# Mutations in a minibinder against probable cold shock protein A

Target, probable cold shock protein A: MALGTVKWFNSEKGYGFIATDGGPDVFVHYSAIQMEGFRTLSEGDRVEFEVQAGRDGRSQASDVRKP

Starting minibinder: SPKMTKKEILDMMVDIALRAVEKTAGKPELFKKAMRLLMVVATMLRKAEEDEEEVEEDEVLKEVGAQGVDPKIFKEFEKELEKQ

Computed backbone of the complex, before any changes:
């Protein structure tokens, strides 16, 4: 489990980036968001998530939720 | 048109990748490819948001390849989406 702050999220396109403490920003697609109703995030939201590391060293968020 | 900025080219590529993610939701192997393409081009777009330099699409596709995604994957998605 990782904790971060939403840096930017485009609700129309359904993707954005989460800022982490001391690490690179983590990509998030709306399909990884776990919430009731409309799956969206706002700049500044605090979120918990899992990091899925790719073979190329790039990471995306999964199981993204607000605490 | 033949003259676009890197930002404009990447914005188009993000839109194509987003549509590919939606169209491949029931096809796990293609969905993974589409999502990885989206992640790469969205990351490149963030880095190029203030870049007003005009470039060719092929130059951007070469950079996509350098980031670990075969440019042919983008071309295959673009072609499939045009069949719709």
């Amino acid at each position: 489990m990782a904790l971060g702050t939403v840096k930017w999220f485009n609700s129309e396109k359904g993707y954005g980036f989460i800022a982490t403490d001391g690490g690179p920003d983590v990509f998030v697609h709306y399909s990884a968001i776990q919430m009731e109703g409309f799956r969206t995030l706002s700049e500044g939201d605090r979120v918990e998530f899992e990091v899925q590391a790719g073979r190329d060293g790039r990471s995306q968020a999964s199981d993204v939720r607000k605490p | 048109s033949p003259k676009m900025t890197k930002k404009e080219i990447l914005d188009m590529m993000v839109d194509i990748a987003l549509r590919a993610v939606e169209k491949t939701a029931g096809k796990p192997e293609l969905f993974k490819k589409a999502m990885r393409l989206l992640m790469v081009v969205a990351t490149m777009l963030r880095k190029a948001e203030e870049d007003e330099e005009e470039v060719e699409e092929d130059e951007v596709l070469k950079e996509v390849g350098a980031q670990g995604v075969d440019p042919k994957i983008f071309k295959e998605f673009e072609k499939e989406l045009e069949k719709q």

All structures and binding effects described here are computed predictions, not measurements.

Step 1. Leu45Met alters a residue in binder helix 2 that grazes target Tyr15. Predicted binding is essentially unchanged, and the starting design is retained. Methionine makes the same marginal contact, which suggests that neither side chain contributes much.

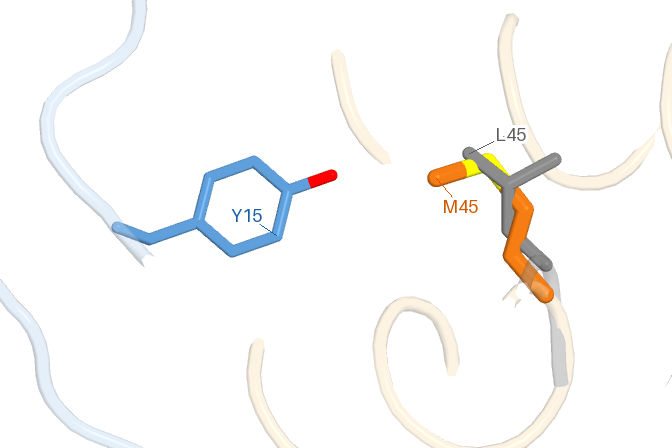
Leu45Met beside target Tyr15, with the old side chain gray, the new one orange and target residues blue. Dashes in these pictures mark polar contacts in a single prediction; the text follows the consensus of the predictions, so the two can differ.

Step 2. Val21Leu in helix 1 and Met35Gln in helix 2 both lie near target His29, which the valine brushes and the methionine rests against. The pair brings a large predicted loss and is dropped. No reliable pose emerges; crowding by leucine or the loss of methionine's nonpolar contact could be responsible.

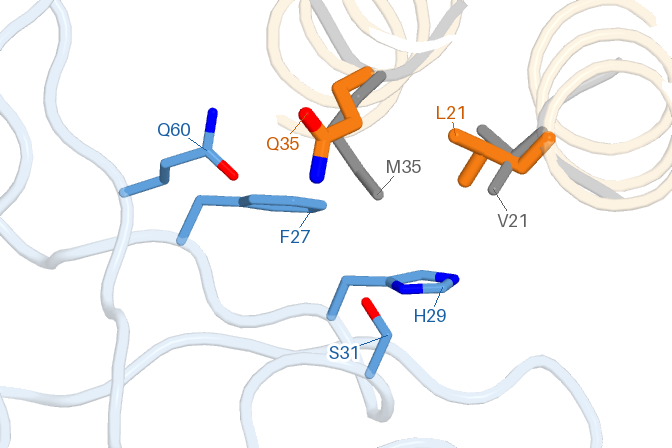
Met35Gln and Val21Leu overlaid on the earlier pose, with target Phe27, His29, Ser31 and Gln60.

Step 3. Lys47Glu changes a helix 2 residue with no lasting target contact, and Gln67Ala shortens a helix 3 residue that packs against and hydrogen-bonds to target Arg58. Together they are predicted to strengthen binding greatly, and both are kept. Glu47 forms a salt bridge with target Arg58, while Ala67 only skims it and target Asp56. Binder Thr43 and Arg46 gain packing against target Arg58 and Lys7, respectively. Charge complementarity plausibly helps, although neither mutation is tested alone.

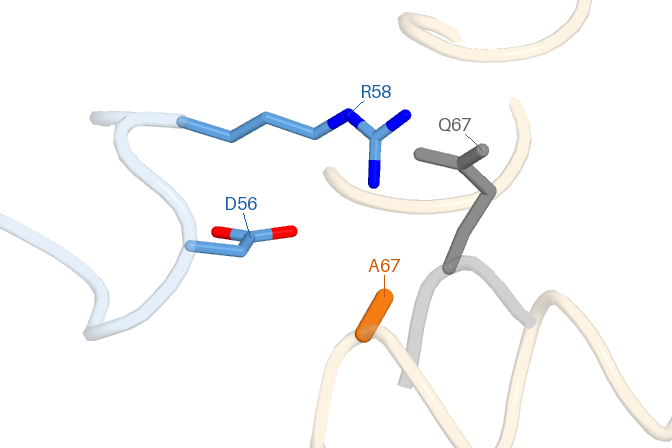
Gln67Ala with target Asp56 and Arg58.

Step 4. Leu18Tyr changes a helix 1 residue lying against target Lys13 and Tyr15. Arg46Met replaces a helix 2 residue that contacts target Lys7 and Phe17 and forms a salt bridge with Asp25. The variant is predicted to destabilize the complex severely and is discarded. It cannot be placed reliably, perhaps because the salt bridge is missing or tyrosine is too bulky.

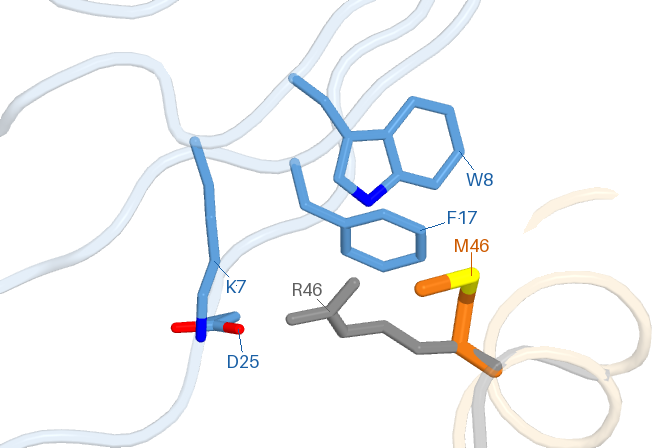
Arg46Met overlaid on the earlier pose, with target Lys7, Trp8, Phe17 and Asp25.

Step 5. Met39Trp and Val40Trp enlarge neighbors in helix 2, where the methionine contacts target Phe27, Arg58 and Ser59 and the valine grazes Arg58. A large predicted loss rules them out. Trp39 keeps those contacts and hydrogen-bonds to the target Ser59 backbone, and Trp40 leans on target Arg58. These contacts do not explain the loss, though two large rings may fit with strain.

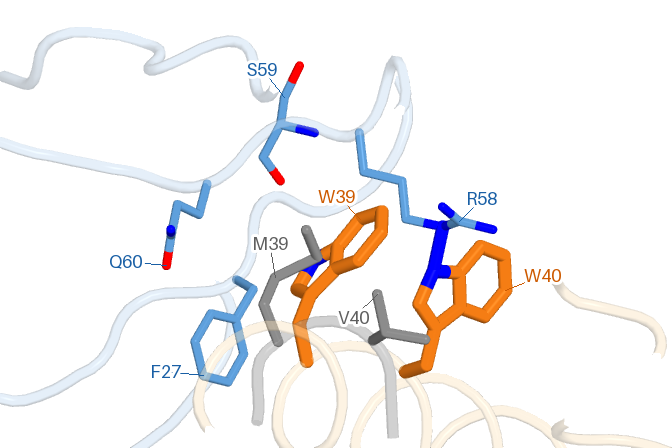
Met39Trp and Val40Trp with target Phe27, Arg58, Ser59 and Gln60.

Step 6. Leu18Arg replaces the leucine against target Lys13 and Tyr15, and Met39Val the methionine against target Phe27, Arg58 and Ser59. The pair is predicted to stabilize the complex and is carried forward. Arg18 keeps leucine's partners, while Val39 meets target Phe27 and Gln60. Binder Arg36 gains a hydrogen bond to the target Arg58 backbone, and binder Ala67 settles against target Asp56. The compact valine may allow closer seating, but this step does not separate the two effects.

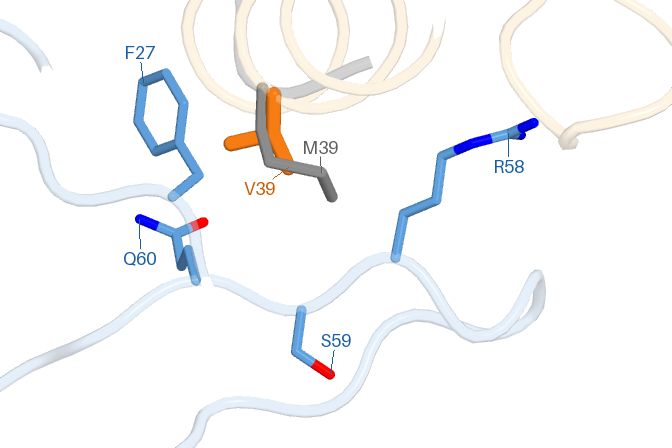
Met39Val with target Phe27, Arg58, Ser59 and Gln60.

Step 7. Phe31Tyr modifies a helix 2 residue that just reaches target Ser31, and Val39Gly removes the side chain against target Phe27 and Gln60. Binding is predicted to weaken, so neither is kept. Tyr31 hydrogen-bonds to target Ser31, but Gly39 scarcely reaches valine's partners. Binder Arg36 loses its bonds to target Asp56 and Arg58, and binder Ala67 its packing against Asp56. Glycine may leave a gap and loosen the helix.

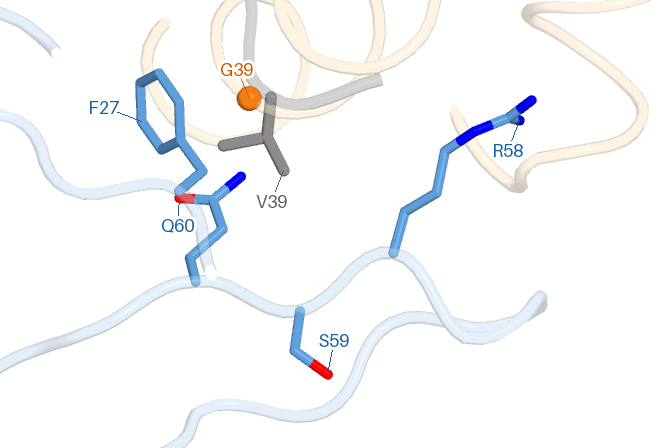
Val39Gly with target Phe27, Arg58, Ser59 and Gln60.

Step 8. Lys27Asp reverses a loop charge that has no persistent target partner, and Val39Thr adds a hydroxyl where valine meets target Phe27 and Gln60. The predicted loss is large, and the pair is dropped. The binder shifts, and neither new residue holds a target contact. Which mutation drives the shift is unclear from this step.

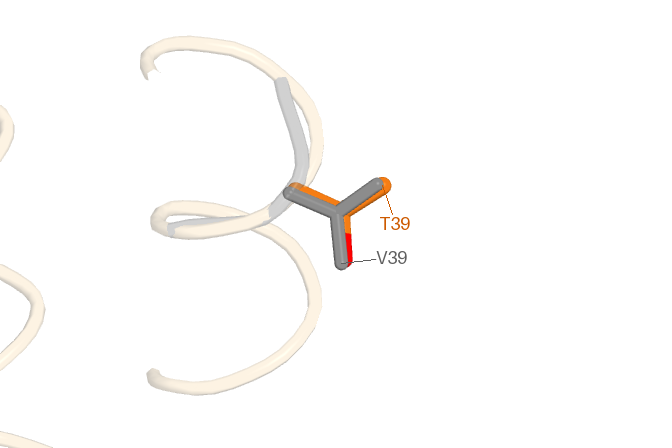
Val39Thr, with the old binder overlaid on the new pose.

Step 9. Arg46Lys replaces an arginine that rests on target Trp8 and Phe17, pairs with Asp25 and lies near the like-charged Lys7. The result is a predicted gain, making this the best design so far. Lys46 remains near target Lys7, keeps the salt bridge and Phe17 contact, and adds packing against Asp25. Binder Thr43 also reaches target Phe17. The slimmer cation probably fits better while preserving the charge pair.

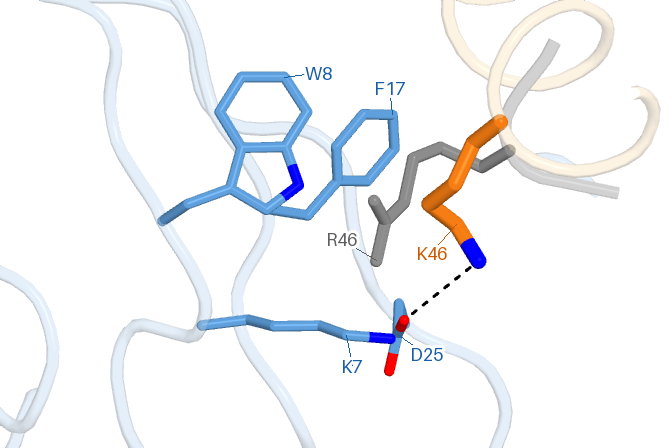
Arg46Lys with target Lys7, Trp8, Phe17 and Asp25.

Step 10. Arg18Leu restores the original residue where arginine contacts target Lys13 and Tyr15. Predicted binding holds level, and Arg18 stays. Leucine has the same partners, suggesting that packing matters more than charge here and that the gain in step 6 comes mainly from Met39Val.

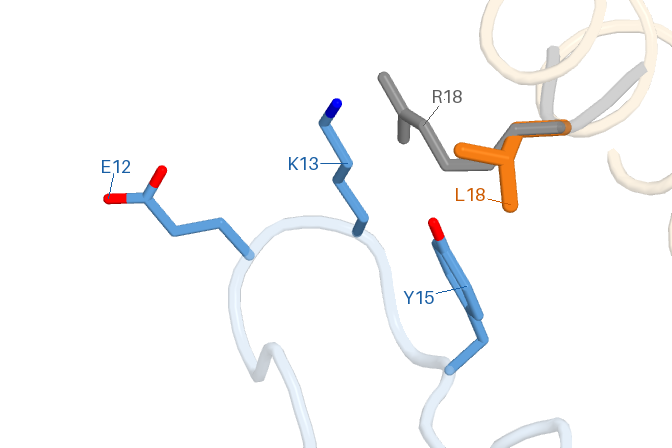
Arg18Leu with target Glu12, Lys13 and Tyr15.

Step 11. Val39Thr, at the contact with target Phe27 and Gln60, is combined with Asp70Pro, at a loop position without a regular target partner. They are predicted to weaken binding sharply and are rejected. Thr39 rests on target Phe27 and hydrogen-bonds to Gln60, while Pro70 gains no partner. The contacts offer no explanation; proline may distort the loop.

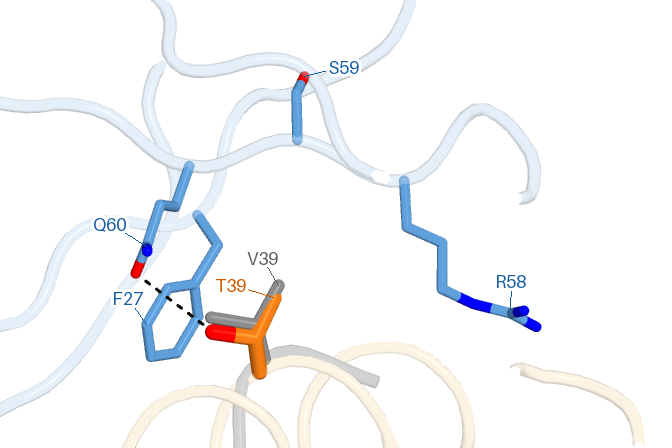
Val39Thr with target Phe27, Arg58, Ser59 and Gln60.

Step 12. Arg18Leu, at the contact with target Lys13 and Tyr15, accompanies Ala25Lys, at a loop residue with no consistent target contact. Little change in binding is predicted, and neither is adopted. Leu18 keeps both partners and Lys25 hydrogen-bonds to target Tyr30, but binder Glu63 loses a salt bridge with target Arg58. These effects may cancel.

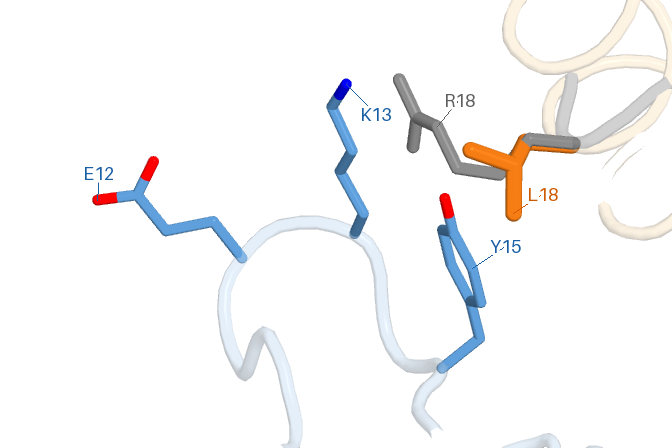
Arg18Leu with target Glu12, Lys13 and Tyr15.

Step 13. Arg18Leu and Val39Thr replace the arginine against target Lys13 and Tyr15 and the valine against target Phe27 and Gln60. Predicted binding roughly matches that of the best design so far, which stands. Both positions keep their packing, Thr39 hydrogen-bonds to target Gln60, and binder Asp15 forms a salt bridge with target Lys13. The new polar bonds may only repay the cost of displacing water.

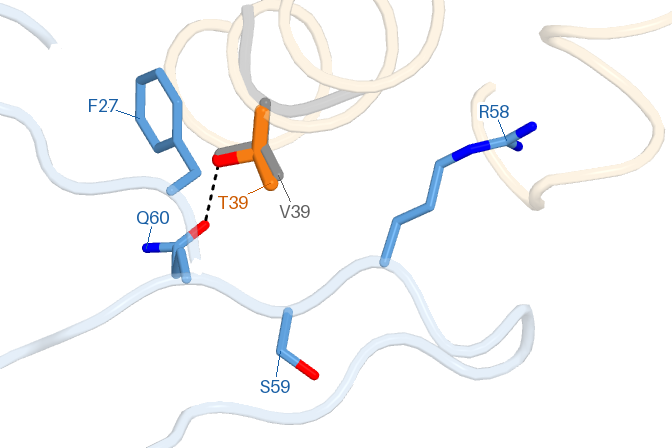
Val39Thr with target Phe27, Arg58, Ser59 and Gln60.

Step 14. Val39Thr again changes the residue against target Phe27 and Gln60, now with Asp58Glu at a helix 3 position that does not engage the target. The predicted effect is neutral, and neither is kept. Thr39 retains its packing and hydrogen-bonds to target Gln60, while binder Glu58 remains unengaged. Both replacements probably preserve the local shape.

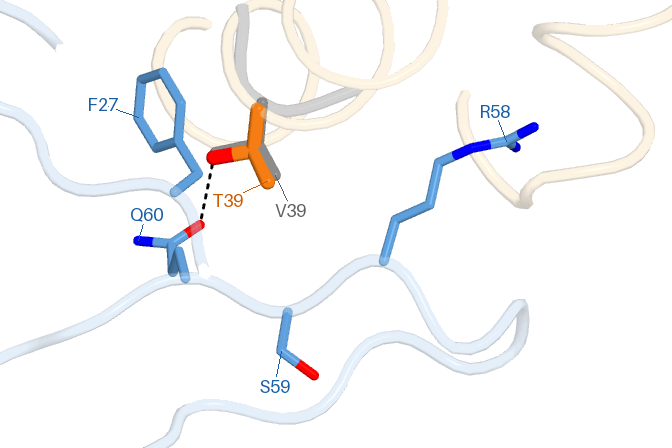
Val39Thr with target Phe27, Arg58, Ser59 and Gln60.

Step 15. Val21Leu enlarges the residue brushing target His29, and Ala67Met the one seated against target Asp56. The pair is predicted to destabilize the complex greatly and is discarded. Leu21 packs against target His29 and binder Arg18 hydrogen-bonds to the target Glu12 backbone, but Met67 only skims target Arg55, Asp56 and Arg58. Binder Arg36 and Glu63 lose their salt bridges, and binder Thr43 leaves target Phe17. Added bulk at either site may pry the surfaces apart.

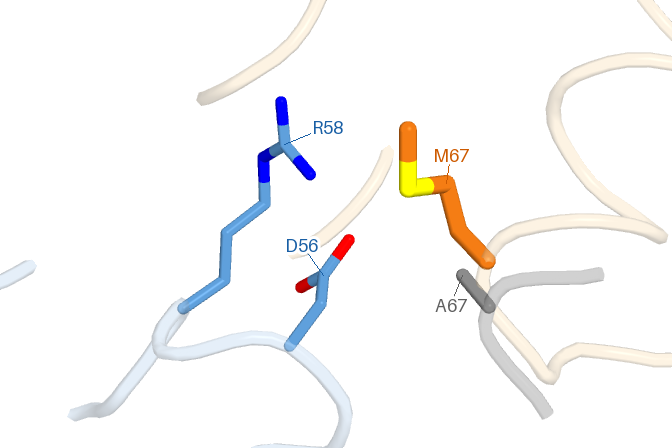
Ala67Met with target Asp56 and Arg58.

Step 16. Val21Ala trims the residue grazing target His29, and Thr43Ser removes a methyl group from a helix 2 residue against target Phe17 and Arg58. A large predicted loss follows, and both are dropped. No dependable pose is found; reduced nonpolar packing, at the interface or within the binder, is a possible cause.

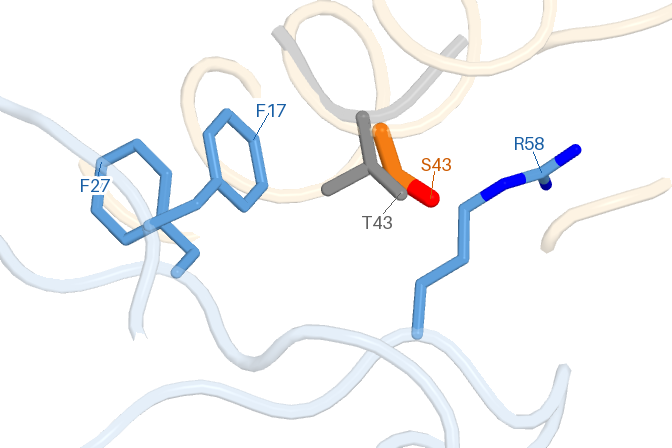
Thr43Ser overlaid on the earlier pose, with target Phe17, Phe27 and Arg58.

Step 17. Asp11Phe replaces a helix 1 residue lightly touching target Lys13, and Glu47Trp a salt-bridge partner of target Arg58. They are predicted to weaken binding greatly and are not retained. The binder's placement becomes uncertain. Exchanging two acids for aromatic rings probably suits these basic target residues poorly.

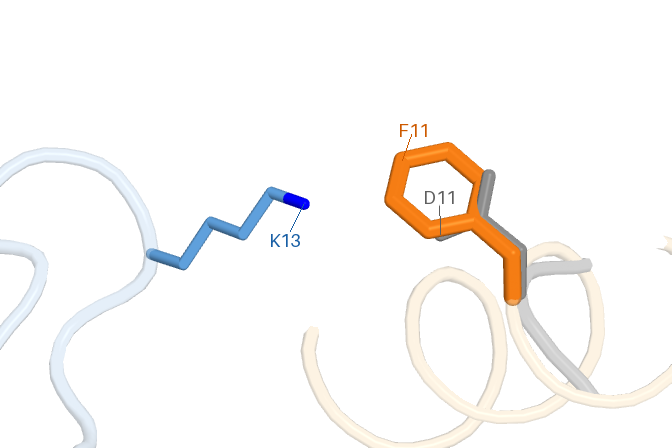
Asp11Phe overlaid on the earlier pose, with target Lys13.

Step 18. Asp11Ser alters the same light contact with target Lys13, while Leu38Phe enlarges a helix 2 residue resting on target Phe27. The variant is set aside after a large predicted loss. Without a trustworthy pose the cause is uncertain: phenylalanine may crowd the target ring, or binder Asp11 may matter more than its contact suggests.

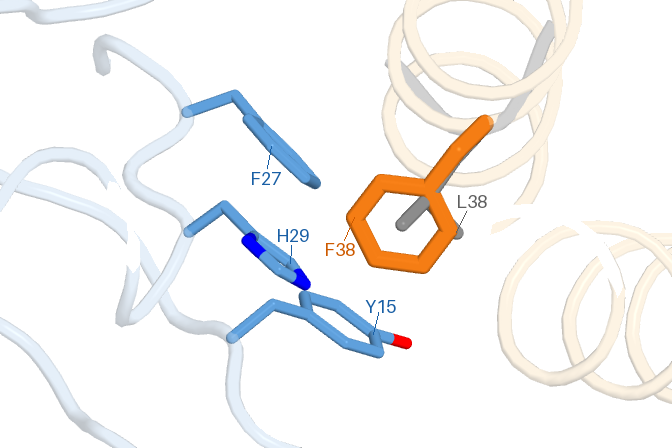
Leu38Phe overlaid on the earlier pose, with target Tyr15, Phe27 and His29.

Step 19. Val39Thr alone replaces the valine against target Phe27 and Gln60. Predicted binding is about the same, and valine stays. The similarly shaped threonine keeps both contacts and hydrogen-bonds to target Gln60. This tolerance suggests that the losses in steps 8 and 11 arise from Lys27Asp and Asp70Pro, alone or in combination with threonine.

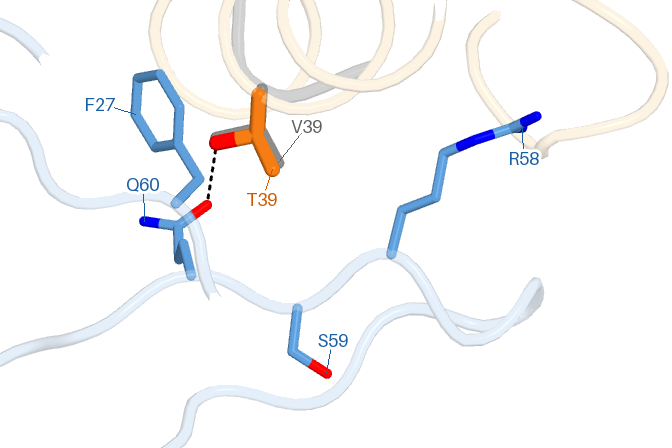
Val39Thr with target Phe27, Arg58, Ser59 and Gln60.

The best design overall comes from step 9. It carries Leu18Arg, Met39Val, Arg46Lys, Lys47Glu and Gln67Ala, and shows a large predicted gain over the start, with a confidently modelled interface.

Final sequence: SPKMTKKEILDMMVDIARRAVEKTAGKPELFKKAMRLLVVVATMLKEAEEDEEEVEEDEVLKEVGAAGVDPKIFKEFEKELEKQ

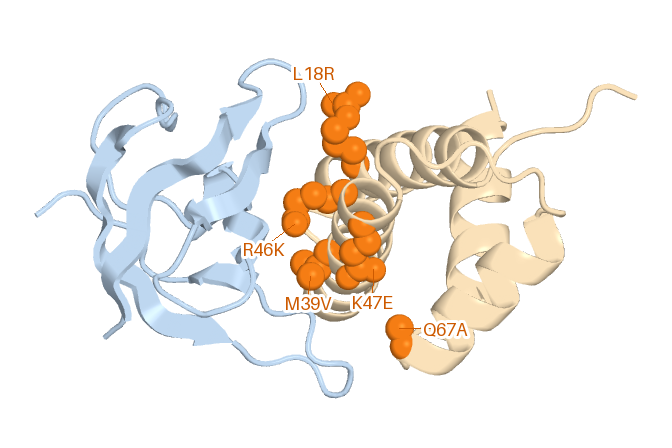
The final complex, with the target pale blue, the binder pale orange and side chains that differ from the start as orange spheres.

The predictions favor a binder whose helix 2 lays modestly sized, largely nonpolar side chains across the target's aromatic residues: Met35 on His29, Leu38 and Val39 on Phe27, Ala42 on Tyr15 and Phe27, and Thr43 on Phe17. Valine and threonine serve about equally at position 39. From helix 1, Val14 and either arginine or leucine at position 18 cover target Tyr15.

Around this patch, the predictions favor complementary charges. Lysine is preferred to arginine at binder position 46, opposite target Asp25. Binder Arg36 pairs with target Asp56, and binder Glu47 and Glu63 with target Arg58, with a small alanine nearby at position 67. Changes to avoid, all seen only in paired mutations, include glycine or tryptophan at 39, added bulk at 21, 38, 40 or 67, trimming at 21 or 43, loss of charge at 11, 46 or 47, and the loop mutations Lys27Asp and Asp70Pro.